Target, a phosphoribosyltransferase domain-containing protein from a Candidatus Pacearchaeota archaeon (possibly one domain of it): MDFPEEFIRRGQFKLHSGDLSNKLYDVNSMLTNEQWFDFIKVGIPLGDYTYVGIATAGAIIASHFKPYAMVKDKELKGEVLGRYVLIDDVCTTERSLRDAIKIIGRLPEHIFVVVDRRTSKDLGINALFEV

Starting binder, a 121-residue nanobody: QVQLQESGGGLVQAGGSLRLSCAASRSISYFAIMNWYRQPPGMQRELVATIYISNFTDYADSVKGRFTISRDRARNTVYLQMNSLKPEDTGVYYCNAREFSPRGGGGGEYWGQGTQVTVSS

This is the structural model for those sequences.
Amino acid sequence: MDFPEEFIRRGQFKLHSGDLSNKLYDVNSMLTNEQWFDFIKVGIPLGDYTYVGIATAGAIIASHFKPYAMVKDKELKGEVLGRYVLIDDVCTTERSLRDAIKIIGRLPEHIFVVVDRRTSKDLGINALFEV
Amino acid sequence: QVQLQESGGGLVQAGGSLRLSCAASRSISYFAIMNWYRQPPGMQRELVATIYISNFTDYADSVKGRFTISRDRARNTVYLQMNSLKPEDTGVYYCNAREFSPRGGGGGEYWGQGTQVTVSS
């Protein structure tokens, strides 16, 4: 399944990485739709994990799983006990993921993103969409 | 409606391998969760392997390290590679799909008719 066209924003965008792009994958708007949010949640592995989300969209997604923690403003909110799943919305350069892992202090059991748009794939990531 | 058709079952000696296929009547990318179940003779149906739309996989403890679930989205097919087969792996293997449609319509759960796997000692 291709990423839904209704959530692709086209134009000239400066990504968090600083790179320019003619596409933005609007996961935040996608999360306001009940059917799309339910679809995203079904893609996340259930198990004995803490679910850790990177603010903002990653944290919104992760908050629907328990136990829950988030990374916001370079700080861990909540506790990460045992194995964890790290959750973010769009991955381009892996920088947000690597920063979160450093803050938590150990590797996640799994990494989930809604959209994988990486050009260099160093981390193992489970993605709902690859673009 | 989605139709699922299993194939690849048969008779095999212990220690052997089989690959099961599950062909879907339409695009597999609408299936959020695909499963293999098995029903041993005289027993209840049990979950064997799961693949999520995100390609995360999970397995029953009894088959970990021996079985591998995979999919080919271009062929609308899910596979179960079964290695190091044992007599206790004997049973009818069923493909199962849970469809999730974010645009509405087409949600549900679907079952194939099953394929027999017999592992002789």

The site on the target includes the helical residues Q35, W36, D38, F39, V42 and G43, the strand residues H110 and F112, and loop residues such as M1, E6, I44, P45 and N126 to L128. At the start, the binder's CDR1 lies against target M1 and V42, its CDR2 covers G43, P45 and the strands, and its CDR3 rests along the helix and reaches E6.

Numbering runs sequentially along each chain, with no antibody scheme. Every structure and outcome here is computed, and none comes from a binding experiment. Substitutions are always in the binder, and each variant is compared with the baseline, the best design up to that point.

## Position 52, phenylalanine

Is Y to F at position 52 tolerated without loss of affinity? No, affinity is predicted to fall. Binder Y52, in CDR2, rests against target P45, whereas the F52 variant cannot be placed reliably on the target. Only a hydroxyl is removed, so a polar tip may matter here, but the ring's contact with P45 does not explain the loss. The starting design remains the baseline.

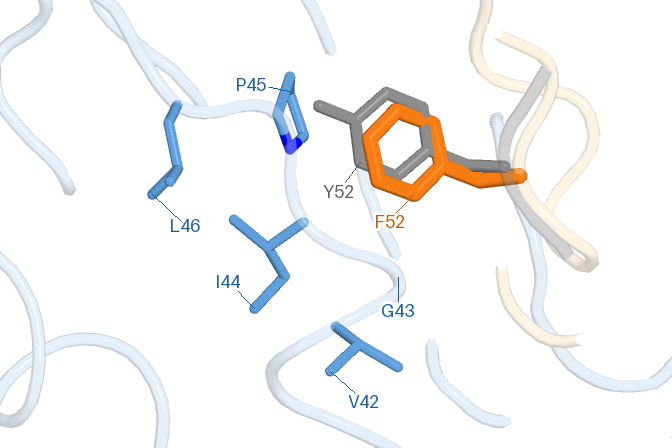
Y to F at position 52 beside target V42 to L46, with the old side chain gray, the new one orange and the target's residues blue. Throughout, dashed lines are the polar contacts of just the one model drawn; some don't hold up in repeat predictions, and the text doesn't count them.

## Position 30, histidine

Does Y to H at position 30 strengthen or weaken the complex? It does neither, according to the prediction. In CDR1, both rings lie against target M1, which suggests that a smaller, more polar ring serves about as well. Elsewhere, binder F100 trades a contact with target Q35 for one with V42. The baseline keeps Y30.

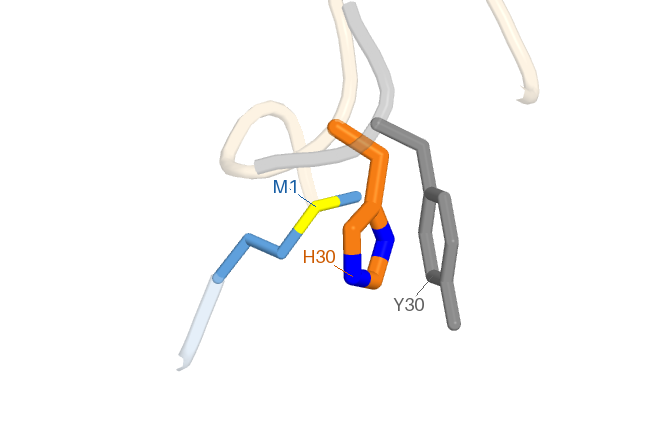
Y to H at position 30, with target M1.

## Positions 55 and 103

Does N to M at position 55, together with R to K at position 103, raise, lower or preserve binding? The pair lowers predicted binding. Binder N55 in CDR2 only grazes target N126, while R103 in CDR3 forms a salt bridge with target E6 and leans on W36. The variant has no dependable binding position. Lysine keeps the charge but lacks arginine's flat end, which may suit a tryptophan neighbour, though the methionine could equally be responsible. Neither substitution is kept.

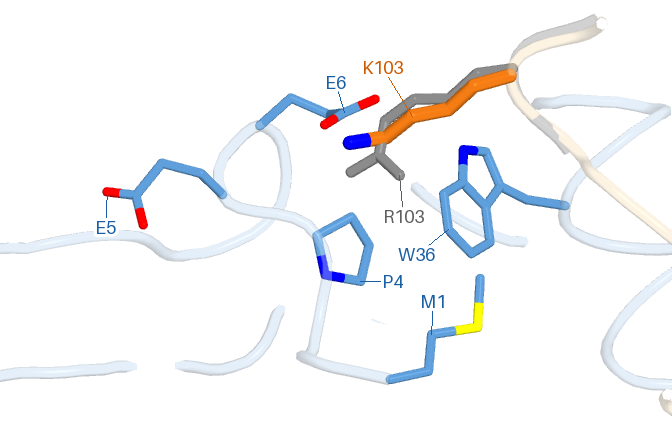
R to K at position 103, with target M1, P4, E5, E6 and W36.

## Positions 32 and 100

Does the variant with A to G at position 32 and F to L at position 100 gain or lose affinity? It is expected to lose affinity. Binder A32 in CDR1 touches target V42, and F100 in CDR3 spreads across target Q35, D38 and F39. With both replaced, the placement of the nanobody becomes uncertain. Each substitution removes nonpolar surface facing the helix, a plausible cause, but their shares cannot be separated. The baseline stands.

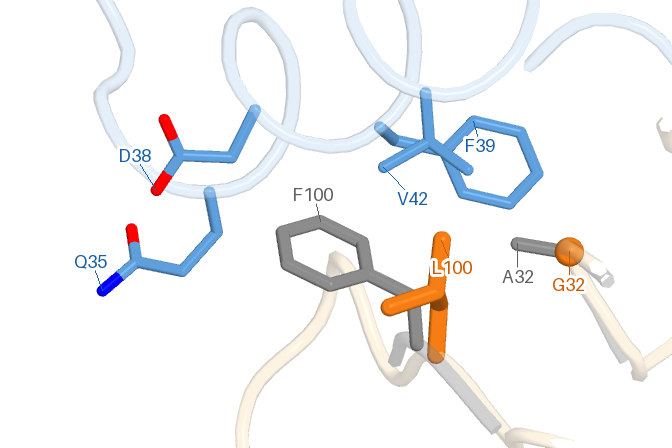
F to L at position 100 and A to G at position 32, with target Q35, D38, F39 and V42.

## Position 52, lysine

Is Y to K at position 52 an improvement over the baseline? Yes, it is a predicted improvement. Where the tyrosine rests on target P45, K52 lies against G43 and hydrogen bonds to the backbone of V42 and I44. Carbonyl oxygens near the end of a helix often lack partners, and a flexible lysine can bring its charged amine to them, which probably explains the gain.

Nearby, binder S54 gains packing against target N126 and a backbone-to-backbone hydrogen bond with A127, while F100 loses touch with target Q35. K52 joins the baseline.

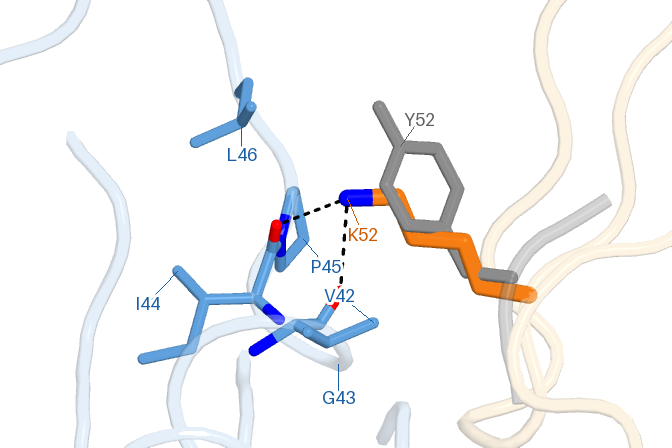
Y to K at position 52, with target V42, G43, I44, P45 and L46.

## Position 103, tyrosine

Is the nanobody a worse binder after R to Y at position 103? No, it is modelled as binding better. The arginine's salt bridge to target E6 disappears, and the tyrosine retains the contact with W36. An exposed salt bridge often contributes little because water competes for both charges, so an aromatic ring beside the tryptophan may be worth more. Y103 is carried forward with K52.

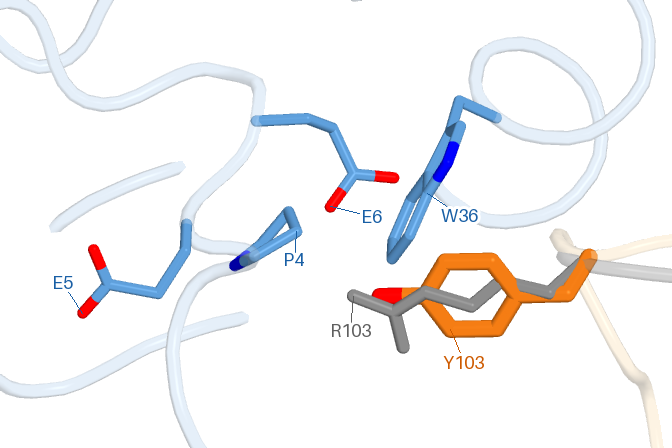
R to Y at position 103, with target P4, E5, E6 and W36.

## Positions 32 and 104

Are A to V at position 32 and G to T at position 104 tolerated without loss of affinity? Yes, and predicted affinity even rises by a large margin. In this baseline, binder A32 only brushes target F39 and V42, whereas V32 sits firmly against both. Binder G104 in CDR3 skims target Q35, and T104 makes no lasting contact. Binder F100 also regains target Q35 and gives up V42.

Valine filling space on a hydrophobic patch is the most visible explanation, but threonine could help by restricting a flexible loop, and neither is tested alone. Both enter the baseline.

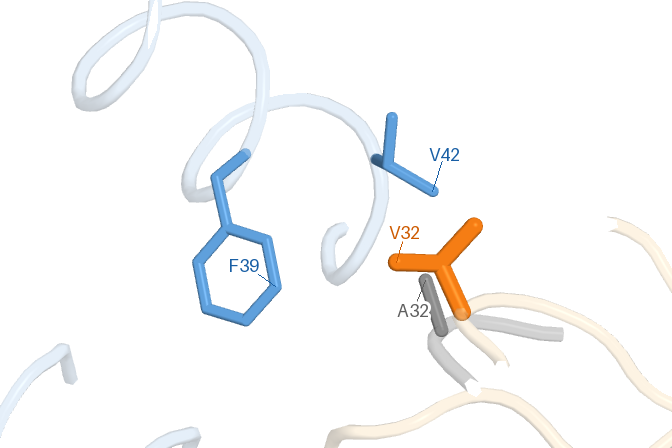
A to V at position 32, with target F39 and V42.

## Position 56, tyrosine

Does F to Y at position 56 strengthen or weaken the complex? Neither, as computed binding is about the same. This CDR2 ring sits against target P45 and H110 in both designs. The added hydroxyl appears to fit without finding a new partner. The baseline retains F56.

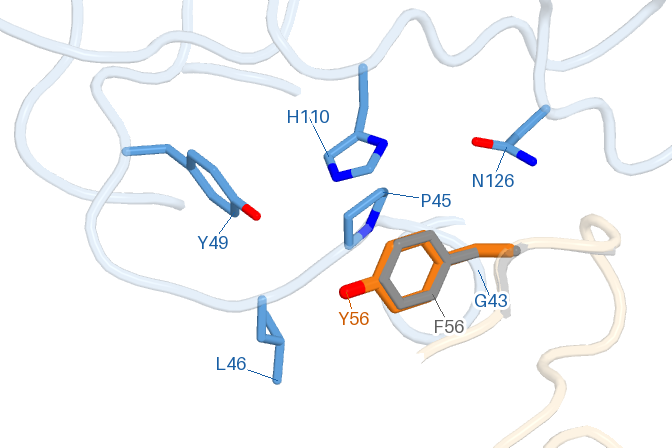
F to Y at position 56, with target G43, P45, L46, Y49, H110 and N126.

## Positions 102 and 103

Does P to G at position 102, combined with Y to S at position 103, raise, lower or preserve binding? Predicted binding drops sharply. In the baseline, binder P102 nestles against target W36 and F39, and Y103 against E6 and W36. No convincing arrangement of the complex emerges for the variant. The pair strips two rings from an aromatic patch and probably loosens CDR3, though the cost of each is unknown. Both are dropped.

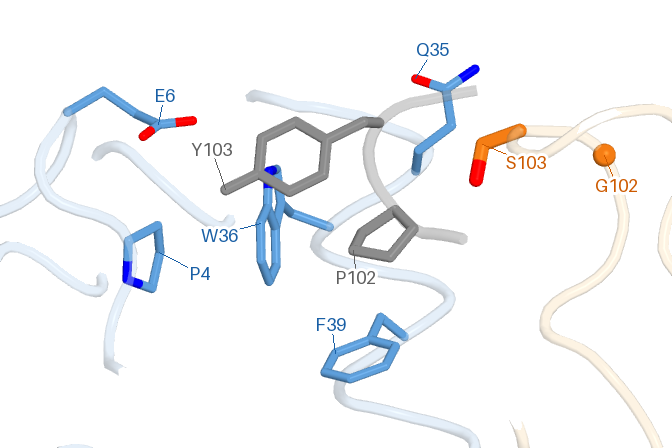
P to G at position 102 and Y to S at position 103, with the variant laid onto the earlier design's pose beside target P4, E6, Q35, W36 and F39.

## Position 100, arginine

Does the variant with F to R at position 100 gain or lose affinity? It loses affinity in the prediction. Binder F100 covers target Q35, D38 and F39, while R100 makes only glancing contact with D38 and F39. Although D38 is acidic, no salt bridge forms. This stretch of helix seems to favor a broad nonpolar face over a complementary charge, and F100 stays.

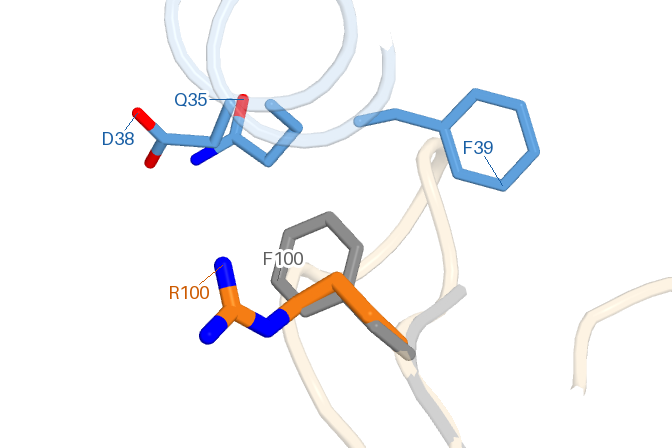
F to R at position 100, with target Q35, D38 and F39.

## Position 54, asparagine

Is S to N at position 54 an improvement over the baseline? No, it is a predicted step backward. Binder S54 hydrogen bonds to the backbone of target G43, fits against G43, F112 and N126, and pairs its own backbone with that of A127. N54 keeps the G43 interactions and reaches L128, but loses the rest. The larger side chain probably unseats this part of CDR2. The baseline is unchanged.

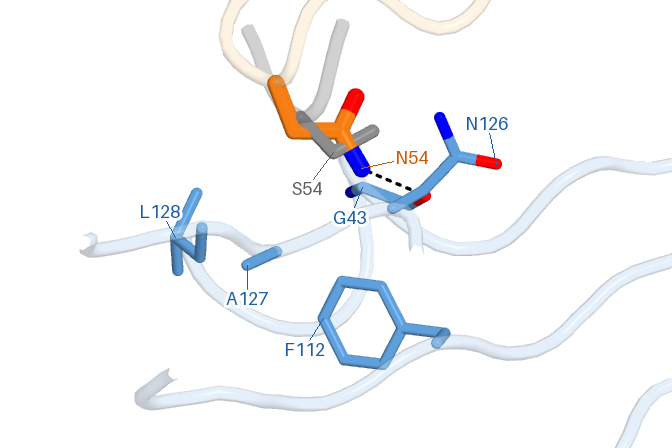
S to N at position 54, with target G43, F112, N126, A127 and L128.

## Position 54, threonine

Is the nanobody a worse binder after S to T at position 54? Yes, it is expected to bind worse. T54 preserves the hydrogen bond to target G43 and touches G43, F112, A127 and L128. However, its backbone now bonds to N126, and the pairing with A127 is gone. Even an added methyl group seems enough to shift the loop, and the new packing does not appear to compensate. S54 remains.

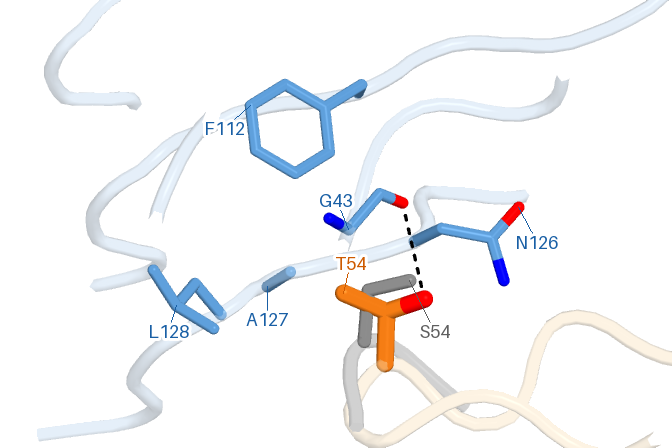
S to T at position 54, with target G43, F112, N126, A127 and L128.

## Position 52, phenylalanine in place of lysine

Is K to F at position 52 tolerated without loss of affinity? No, modelled affinity declines. The ring cannot reproduce the lysine's hydrogen bonds to the backbone of target V42 and I44, and it only grazes V42. Binder I53 picks up target L128, while S54 loses its packing against N126. This supports the idea that the position needs a hydrogen bond donor, and the baseline keeps K52.

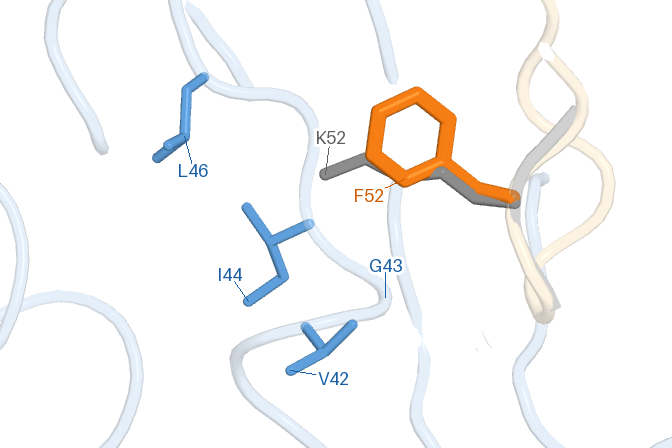
K to F at position 52, with target V42, G43, I44 and L46.

## Positions 52 and 103

Do K to Y at position 52 and Y to R at position 103 strengthen or weaken the complex? Together they are predicted to weaken it. These are the starting residues, now alongside V32 and T104. Binder Y52 lightly touches target V42, I44 and L46, without the lysine's hydrogen bonds. R103 restores the salt bridge to target E6 and still meets W36, and binder P102 gains target Q35. The outcome agrees with the earlier single substitutions, although it does not divide the loss between the two positions. Neither reversal is kept.

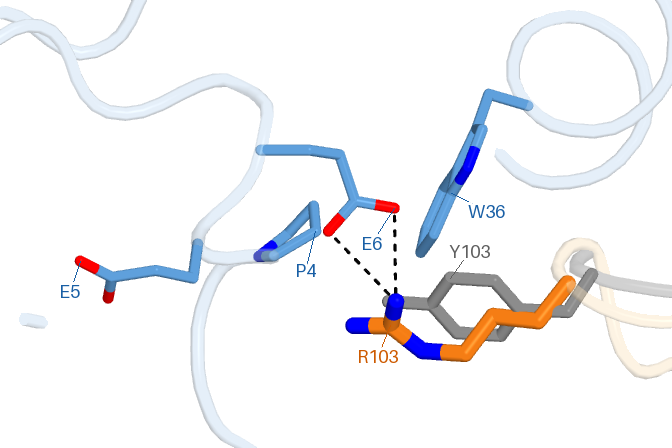
Y to R at position 103, with target P4, E5, E6 and W36.

## Positions 52 and 57

Does K to A at position 52, with T to K at position 57, raise, lower or preserve binding? It lowers computed binding. Alanine is too short to reach the backbone of target V42 and I44 and has no persistent contact. Binder position 57, also in CDR2, stays clear of the target as either residue. The missing K52 hydrogen bonds are the likelier cause, though an indirect effect of K57 cannot be excluded. The baseline stands.

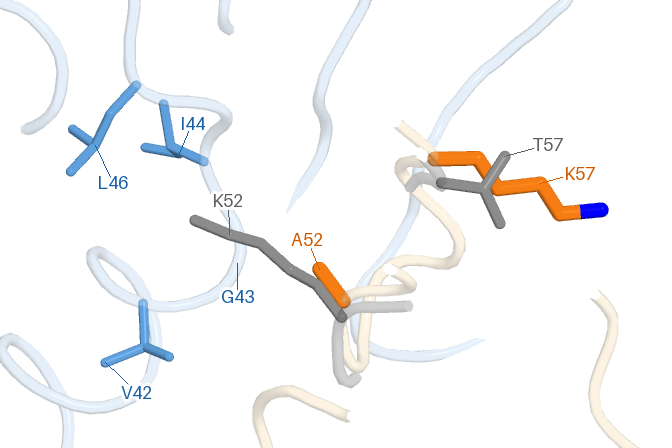
K to A at position 52 and T to K at position 57, with target V42, G43, I44 and L46.

## Position 54, lysine

Does the variant with S to K at position 54 gain or lose affinity? It suffers a large predicted loss. Serine fits among target G43, F112, N126 and A127, whereas the lysine variant yields no trustworthy model of the complex. A long, charged side chain probably finds no room here, in keeping with the milder losses for asparagine and threonine. S54 is retained.

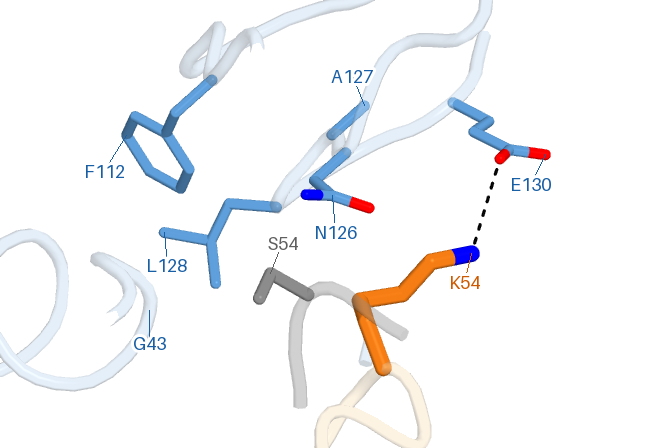
S to K at position 54, with target G43, F112, N126, A127, L128 and E130.

## What this target wants from a binder

The best design overall carries A to V at position 32, Y to K at position 52, R to Y at position 103 and G to T at position 104. It is predicted to bind far better than the start, and its interface is modelled with confidence.

Final sequence: QVQLQESGGGLVQAGGSLRLSCAASRSISYFVIMNWYRQPPGMQRELVATIKISNFTDYADSVKGRFTISRDRARNTVYLQMNSLKPEDTGVYYCNAREFSPYTGGGGEYWGQGTQVTVSS

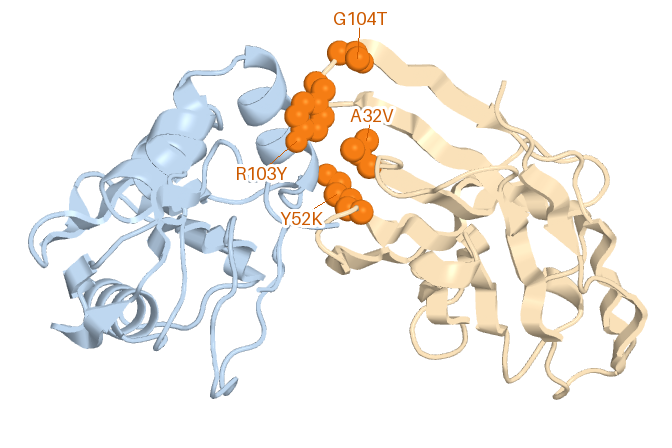
The whole final complex, with the target pale blue, the binder pale orange and the side chains that differ from the start as orange spheres.

Along the target's helix, the predictions favor nonpolar and aromatic cover. Binder F100 spans target Q35, D38 and F39, P102 meets W36 and F39, and Y103 lies against W36 and E6. Binder V32 fits against target F39 and V42, though its benefit is seen only together with T104. Binder Y30, I33 and I53 complete the packing around target M1, F39 and V42.

Where the helix ends, the predictions favor hydrogen bonds to the target's backbone. Position 52 does best with a long donor, lysine, reaching V42 and I44. Position 54 does best with a small serine that bonds to G43 and allows backbone pairing with A127. There is more freedom at position 30, which accepts Y or H, and at position 56, which accepts F or Y.

The predictions argue against enlarging S54, replacing K52 with a ring, or shrinking the side chains that cover target W36 and F39. They also disfavor trading the aromatic residue at position 100 or 103 for arginine, even with an acidic target residue close by.